# Tuning an antibody Fv against an HxlR-type helix-turn-helix protein

The target was an HTH hxlR-type domain-containing protein from Bacteroidota.

Target sequence: MPSCPGNSPKSQYQAVRDTLEVISGRWKLLILAALFMRPFRFRELSREIGITPRMLAKELQELAQHQLVSRTVCDTRPITVEYACTAHSRTLLPVVQAMSDWGYQHHEVVVGQKRADDPAHLLQSAAK

Starting antibody Fv, with each chain numbered sequentially: VH: QVQLQESGPGLVKPSQTLSLTCSFSGFSLSFLLYGVGWIRQPSGKGLEWLAYIYPKDLKDYNPSLKSRLTISKDTSKNQVSLKITSVTAADTAVYFCARVYSRYLDYWGQGTLVTVSS VL: DIQMTQSTSSLSASVGDRVTITCRASQRIEGLLAWYQQKPGKAVKLLIYYGDKLQSGVPSRFSGSGSGTDYTLTISSLQQEDFATYFCQQSYTSSWTFGQGTKLEIK

Predicted structure:
Amino acid sequence: MPSCPGNSPKSQYQAVRDTLEVISGRWKLLILAALFMRPFRFRELSREIGITPRMLAKELQELAQHQLVSRTVCDTRPITVEYACTAHSRTLLPVVQAMSDWGYQHHEVVVGQKRADDPAHLLQSAAK
Amino acid sequence: QVQLQESGPGLVKPSQTLSLTCSFSGFSLSFLLYGVGWIRQPSGKGLEWLAYIYPKDLKDYNPSLKSRLTISKDTSKNQVSLKITSVTAADTAVYFCARVYSRYLDYWGQGTLVTVSS
Amino acid sequence: DIQMTQSTSSLSASVGDRVTITCRASQRIEGLLAWYQQKPGKAVKLLIYYGDKLQSGVPSRFSGSGSGTDYTLTISSLQQEDFATYFCQQSYTSSWTFGQGTKLEIK
């Protein structure tokens, strides 16, 4: 957000700032990307994205404060606790997709060749 | 355009293993949020989810059937397979595969009937 | 497992009617609910995802609503081609479950 109080409508800057306050840091979007696939128990999620348990607990608390993650007790045997994305968090799906797309493109520009796991690269191989 | 097609044996004897293959086109199991799921429908009954698989072999099974189910993929062939061991008449159903996109089934195959009979 | 209950197994209505089909979850599912349409001899079709989002290519007369445990599918003006069976499905947990279906019959 611009700091100058005299600026006319600055809703676009404020909207971007609001988004950054929610998704900033190394882990929040990675956690959401995993949870977009399925719910996870705490230690499963820690292993899936390679985050320490202490850091994961902090990140999940912050995501829950923004209503992006929920914790549910499943009626299973034994009873399980799973973390899941909310319907609101799924509105970030296009953002995660765009960041991934850009990351692959940026790697190709800087390195001069596609990453081995680039979807476009793998799609070409599957077509042969 | 996204297409999926199931293939299976049609008829299987009790106690044998049922093997199903889903062949798909128009997408690849290299994109994180695309997966393939298996669903079945016994005649005149509702839909029952069986399993899903995402890239990097992230997968889950219906807990009531987990001990009998195996899902696997061949990314280079755009195929996903499902095996069900020790089949009984209760496994008689139409079997569907469908594309998973972030946990919903946005494109389905037409289904293949499997009958378990002596 | 989360039980999904569609209390009405069959529903009759006339072309032009507003129709609602209900689905109840045995616990809160945070809007992670989809609606599907099944017609004999045709592939199953996704109508609604995330509780209220319309899938591309689906007519705007279809809408979804609800929260918590109670969800509805609404057809604002029923057409001849809407004769089908409708299923809800939760994907909130890793164990996906469907409602038993509601068959919509046109008078």

All the structures and outcomes described here were predicted by a model, and none was measured in an experiment.

## Light CDR1 and heavy CDR3

The first design carried light Glu30Asp, in CDR1. The glutamate lay against target Ser70, and its backbone formed a hydrogen bond with that of target Ala87. Predicted binding for this variant was weaker than for the starting design, which remained the parent. The model could not place the variant reliably, so its contacts were unknown. Aspartate keeps the charge but is a carbon shorter, and the lost reach may have mattered.

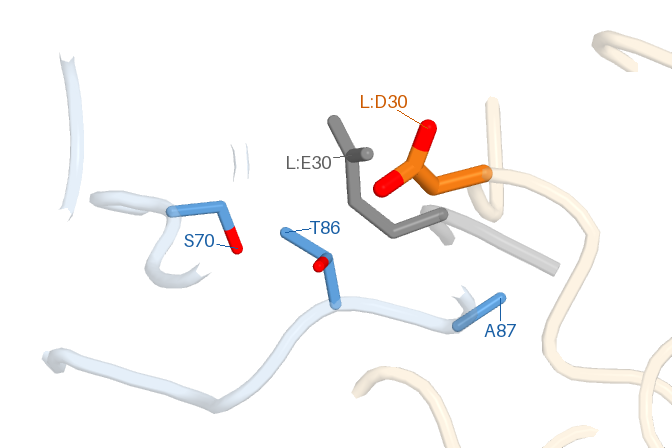
Light Glu30Asp, with the old side chain in gray, the new one in orange, and target Ser70, Thr86 and Ala87 in blue. The close-ups each come from a single predicted structure, whose polar contacts are dashed; the text goes by what most predictions agree on, which may be fewer bonds.

Heavy Arg103Lys changed a CDR3 residue that rested on the target stretch from Phe36 to Pro39 and on Arg90, close to that residue's like charge. According to the model, binding fell relative to the parent. No dependable pose emerged. Since lysine is also positive, arginine's length or its broad guanidinium tip probably offered something that charge alone did not.

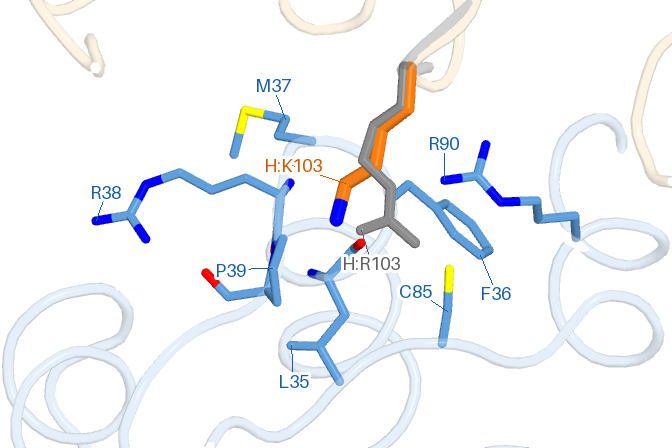
Heavy Arg103Lys, overlaid on the parent's pose, with target Leu35 through Pro39, Cys85 and Arg90.

Back in CDR1, light Leu32Trp replaced a leucine that touched target Cys85 and Arg90. In this variant, the modelled hold on the target was stronger, and it became the parent. The tryptophan sat against Cys85, while light Glu30 lost its contacts with target Ser70 and Ala87, and light Tyr92 lost its hydrogen bond to Ser70. The large ring may have covered the surface near Cys85 better, but the contacts alone did not explain the gain.

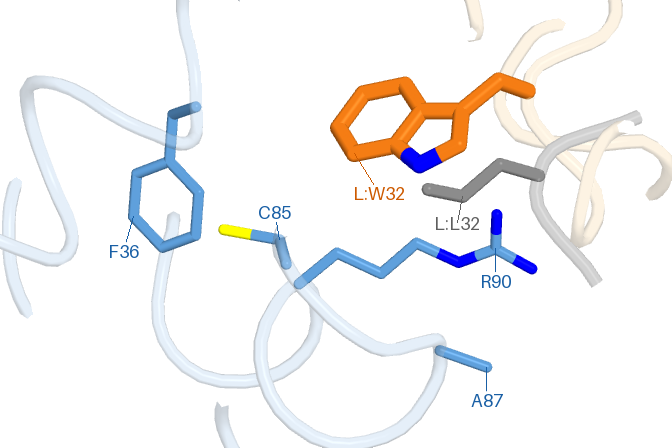
Light Leu32Trp with target Phe36, Cys85, Ala87 and Arg90.

## The surface around target Phe36

The next design paired heavy Lys56Arg in CDR2 with heavy Ser102Ala in CDR3. The lysine only grazed target Glu48, and the serine made a hydrogen bond to the backbone of target Phe36. Computed binding for the pair was far stronger than the parent's, and both mutations were carried forward.

Heavy Arg56 formed a salt bridge with target Glu48 and a hydrogen bond to its backbone, while heavy Ala102 settled against target Leu93. Arginine plausibly reached the acid more easily, and a methyl group suits a leucine neighbour. Because the mutations arrived together, neither could be credited alone.

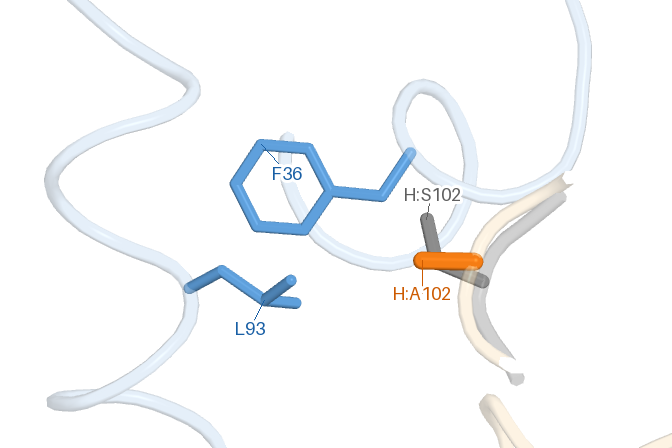
Heavy Ser102Ala with target Phe36 and Leu93.

Heavy Arg103Phe was made in this new parent, where the arginine hydrogen-bonded to the backbone of target Leu35 and Phe36 and leaned on Phe36, Met37 and Arg38. Predicted binding dropped sharply. The model found no convincing placement for the variant. A phenyl ring has no hydrogen-bond donor, so it probably left the backbone carbonyls at the end of this target helix without a partner.

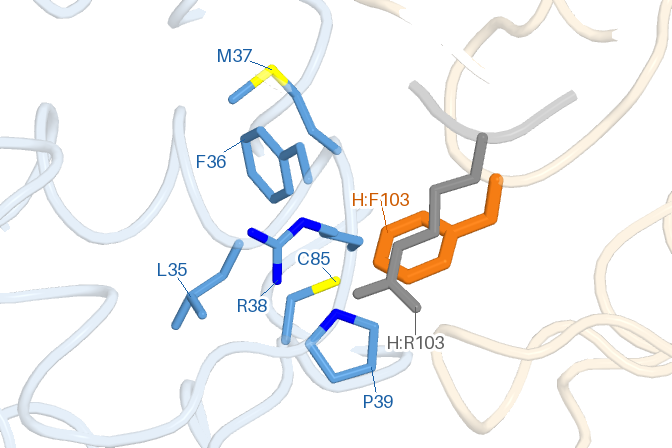
Heavy Arg103Phe with target Leu35 through Pro39 and Cys85.

Heavy Arg103Val put a small, branched side chain in place of the same arginine, with its contacts from target Leu35 to Arg38. Here the expected grip on the target was much weaker than the parent's. The bound arrangement was again uncertain. Valine likely lacked both the length to span this patch and a polar tip to engage its backbone.

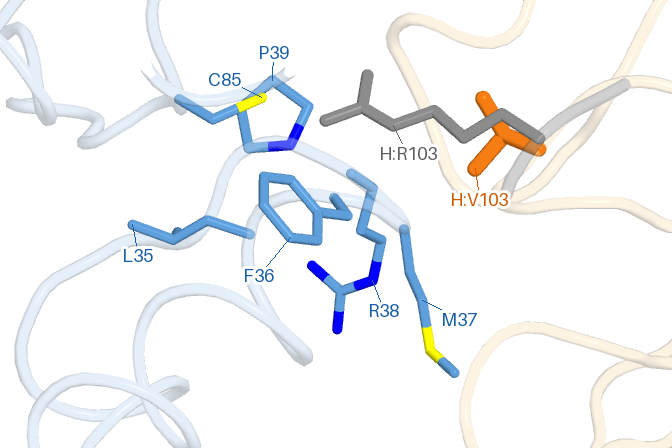
Heavy Arg103Val with target Leu35 through Pro39 and Cys85.

Heavy Leu33Ile and light Gly31Val were tried together, one in each CDR1. The leucine touched target Phe36, and the glycine just brushed target Arg90. This variant's predicted binding was far weaker than the parent's. It gave no trustworthy structure to inspect. Both new side chains branch next to the backbone and could have crowded or reshaped their loops, but the loss could not be assigned to either.

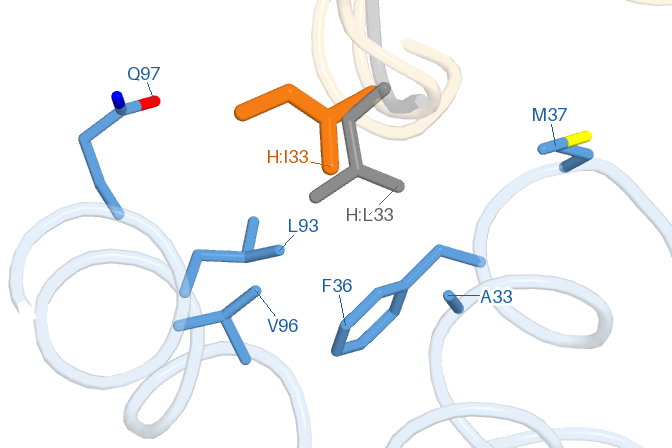
Heavy Leu33Ile with target Ala33, Phe36, Met37, Leu93, Val96 and Gln97.

Heavy Arg103Tyr returned to the arginine that held the backbone of target Leu35 and Phe36. In the model, binding declined, and the parent was kept. The tyrosine hydrogen-bonded to the backbone of target Leu35 and Cys85 and lay across Phe36 through Pro39, Ala84 and Cys85.

The pose also shifted. Heavy Phe31, Leu32 and Tyr54 picked up contacts with target Pro119, Ala33 and Arg38, respectively, while heavy Ser28 left target Leu122 and heavy Ser30 let go of target Asp117. The hydroxyl may have recovered part of arginine's role, which would explain a milder loss than with phenylalanine, but fitting the ring seemed to cost contacts elsewhere.

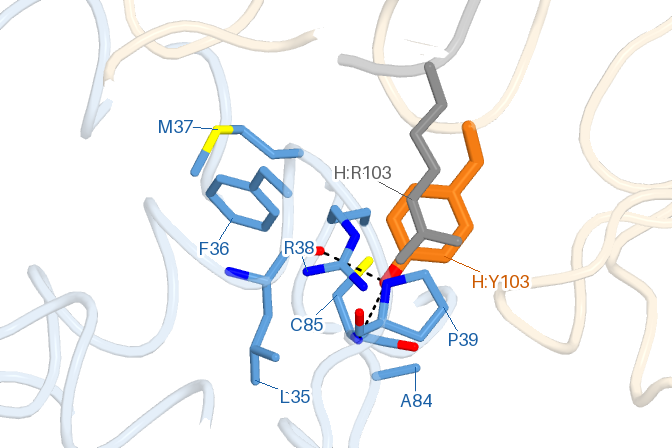
Heavy Arg103Tyr with target Leu35 through Pro39, Ala84 and Cys85.

## The CDR1 loops along the target helix from Arg90

Light Gly31Asp placed an acid where glycine had made only glancing contact with target Arg90. The modelled interaction was about as strong as in the parent, and the mutation was not kept. The aspartate also scarcely reached Arg90 and formed no salt bridge. Elsewhere, packing was lost between heavy Ser30 and target Pro119, and between heavy Asp60 and target Arg38. An opposite charge nearby apparently added little without the geometry to pair up.

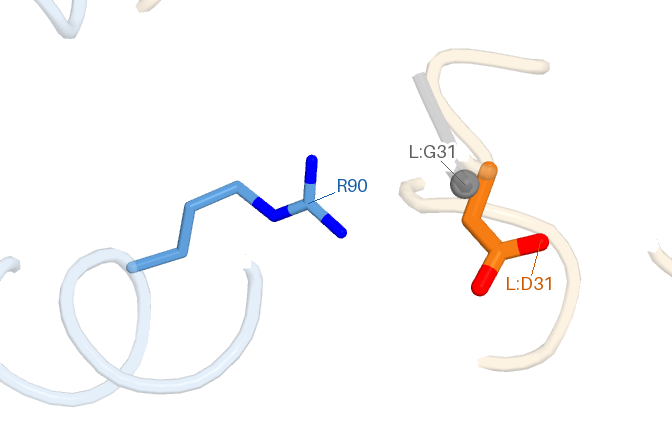
Light Gly31Asp with target Arg90.

On the other chain, heavy Phe31Asp replaced a ring that rested on target Gln97 and Ser100. Binding of this variant was computed to be far weaker than the parent's. The aspartate hydrogen-bonded to Gln97, but the ring's packing was gone. Heavy Leu32 also lost touch with target Met37, as did light Ser94 with target Arg38. A short acid probably covered too little surface, and its charge may have been unwelcome near target Asp101.

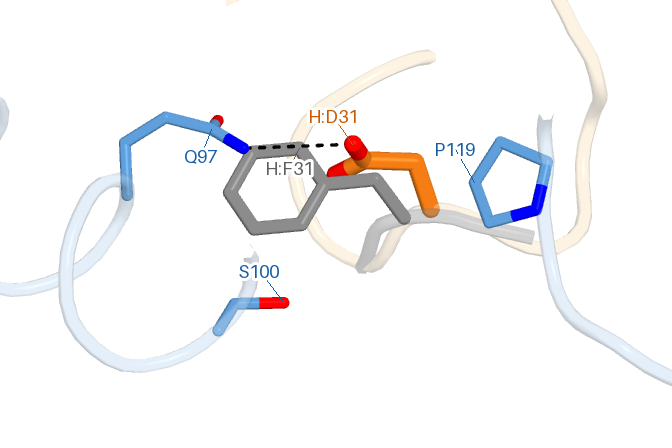
Heavy Phe31Asp with target Gln97, Ser100 and Pro119.

## Around target Met37 and Arg38

Heavy Tyr54Phe removed the hydroxyl from a CDR2 tyrosine that lay against target Met37 and hydrogen-bonded to its backbone. Predicted binding moved down from the parent's level. The ring still touched Met37, but the hydrogen bond was gone, along with contacts from heavy Ser30 to target Pro119 and from heavy Ala102 to target Leu93. The hydroxyl likely helped to hold the heavy chain in position.

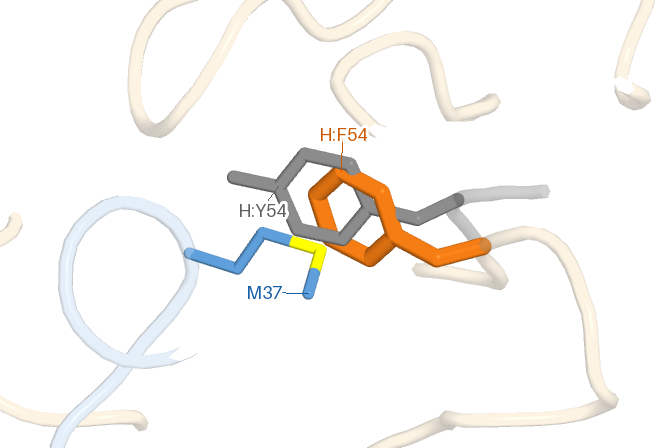
Heavy Tyr54Phe with target Met37.

Another design combined heavy Ser30Lys with heavy Arg103Trp. The CDR1 serine touched target Asp117 and Pro119 and hydrogen-bonded to the Asp117 backbone, while the arginine engaged target Leu35 through Arg38. With both changes, the expected hold on the target was much weaker. The model did not settle on a reliable complex. The result fitted the other losses at heavy position 103, although a long lysine in the serine's place could also have contributed.

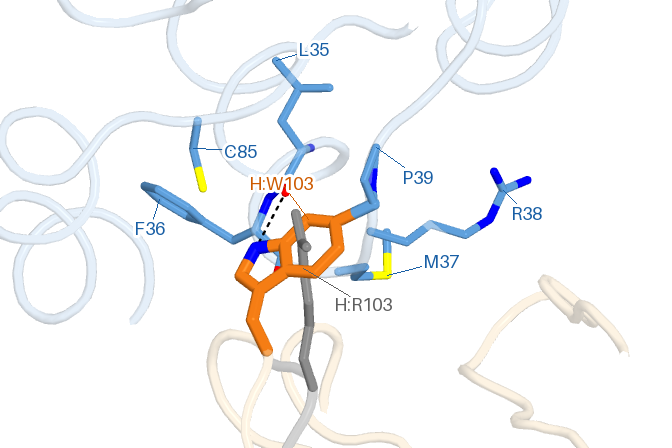
Heavy Arg103Trp with target Leu35 through Pro39 and Cys85.

Heavy Asp60Arg and light Tyr50Asp altered CDR2 of both chains. The aspartate formed a salt bridge with target Arg38, and the tyrosine lay over target Arg90 and Leu93. The pair's computed binding was far weaker than the parent's. Its placement was too uncertain to give contacts. Charge reversal probably set one arginine against another, and the light chain gave up a ring used for packing, but the two effects were not separated.

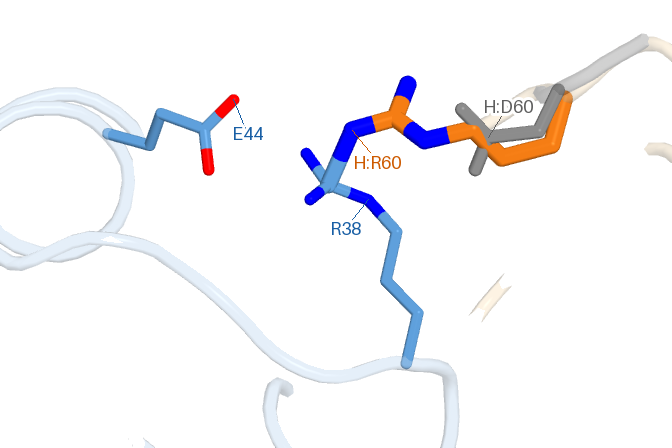
Heavy Asp60Arg with target Arg38 and Glu44.

## Heavy CDR1 and the target's C-terminal region

Heavy Phe31Arg exchanged the ring on target Gln97 and Ser100 for a long, positive side chain. According to the model, binding rose, and this design became the parent. The arginine formed a salt bridge with target Asp101 and lay against Tyr104 and Pro119. Heavy Ser28 moved from target Leu122 to Pro119, which heavy Ser30 no longer touched, and heavy Leu33 gained contact with target Ala33. Set beside the aspartate result, this suggested that the position favored a side chain large enough to pack, with a charge complementary to Asp101.

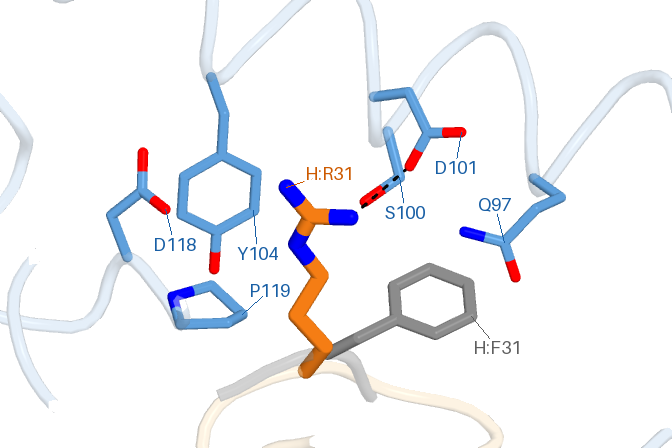
Heavy Phe31Arg with target Gln97, Ser100, Asp101, Tyr104, Asp118 and Pro119.

## The whole interface

The best design overall carried light Leu32Trp with heavy Phe31Arg, Lys56Arg and Ser102Ala. It was predicted to bind far better than the starting design, and its interface was modelled with confidence.

Its sequence: VH: QVQLQESGPGLVKPSQTLSLTCSFSGFSLSRLLYGVGWIRQPSGKGLEWLAYIYPRDLKDYNPSLKSRLTISKDTSKNQVSLKITSVTAADTAVYFCARVYARYLDYWGQGTLVTVSS VL: DIQMTQSTSSLSASVGDRVTITCRASQRIEGWLAWYQQKPGKAVKLLIYYGDKLQSGVPSRFSGSGSGTDYTLTISSLQQEDFATYFCQQSYTSSWTFGQGTKLEIK

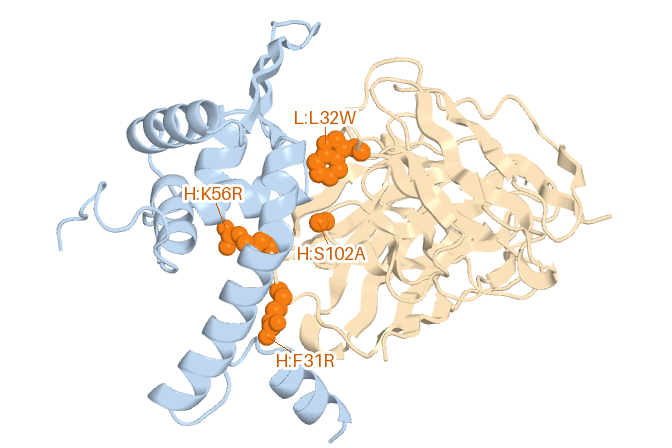
The final complex, with the target in pale blue, the binder in pale orange and the side chains that differ from the start as orange spheres.

The predictions favored a binder that met target Leu35 through Arg38 with both packing and hydrogen bonds to the backbone. That meant arginine at heavy 103, which outranked every replacement tried, and tyrosine with its hydroxyl at heavy 54. Around this core they favored complementary charges: heavy Arg31 for target Asp101, heavy Arg56 for Glu48 and heavy Asp60 for Arg38, though the last two were tested only in paired mutations.

On the neighbouring surface, the preferred design placed a large aromatic at light 32 against target Cys85 and Arg90. It also had heavy Leu33, a small alanine at heavy 102 and light Tyr50 gathered around target Leu93, again with support only from paired mutations. The predictions argued against shortening light Glu30, at least in the starting design, and gave no reward for an acid at light 31. The main things to avoid were an acid at heavy 31, a hydrophobic replacement at heavy 103 and, probably, a positive charge facing target Arg38.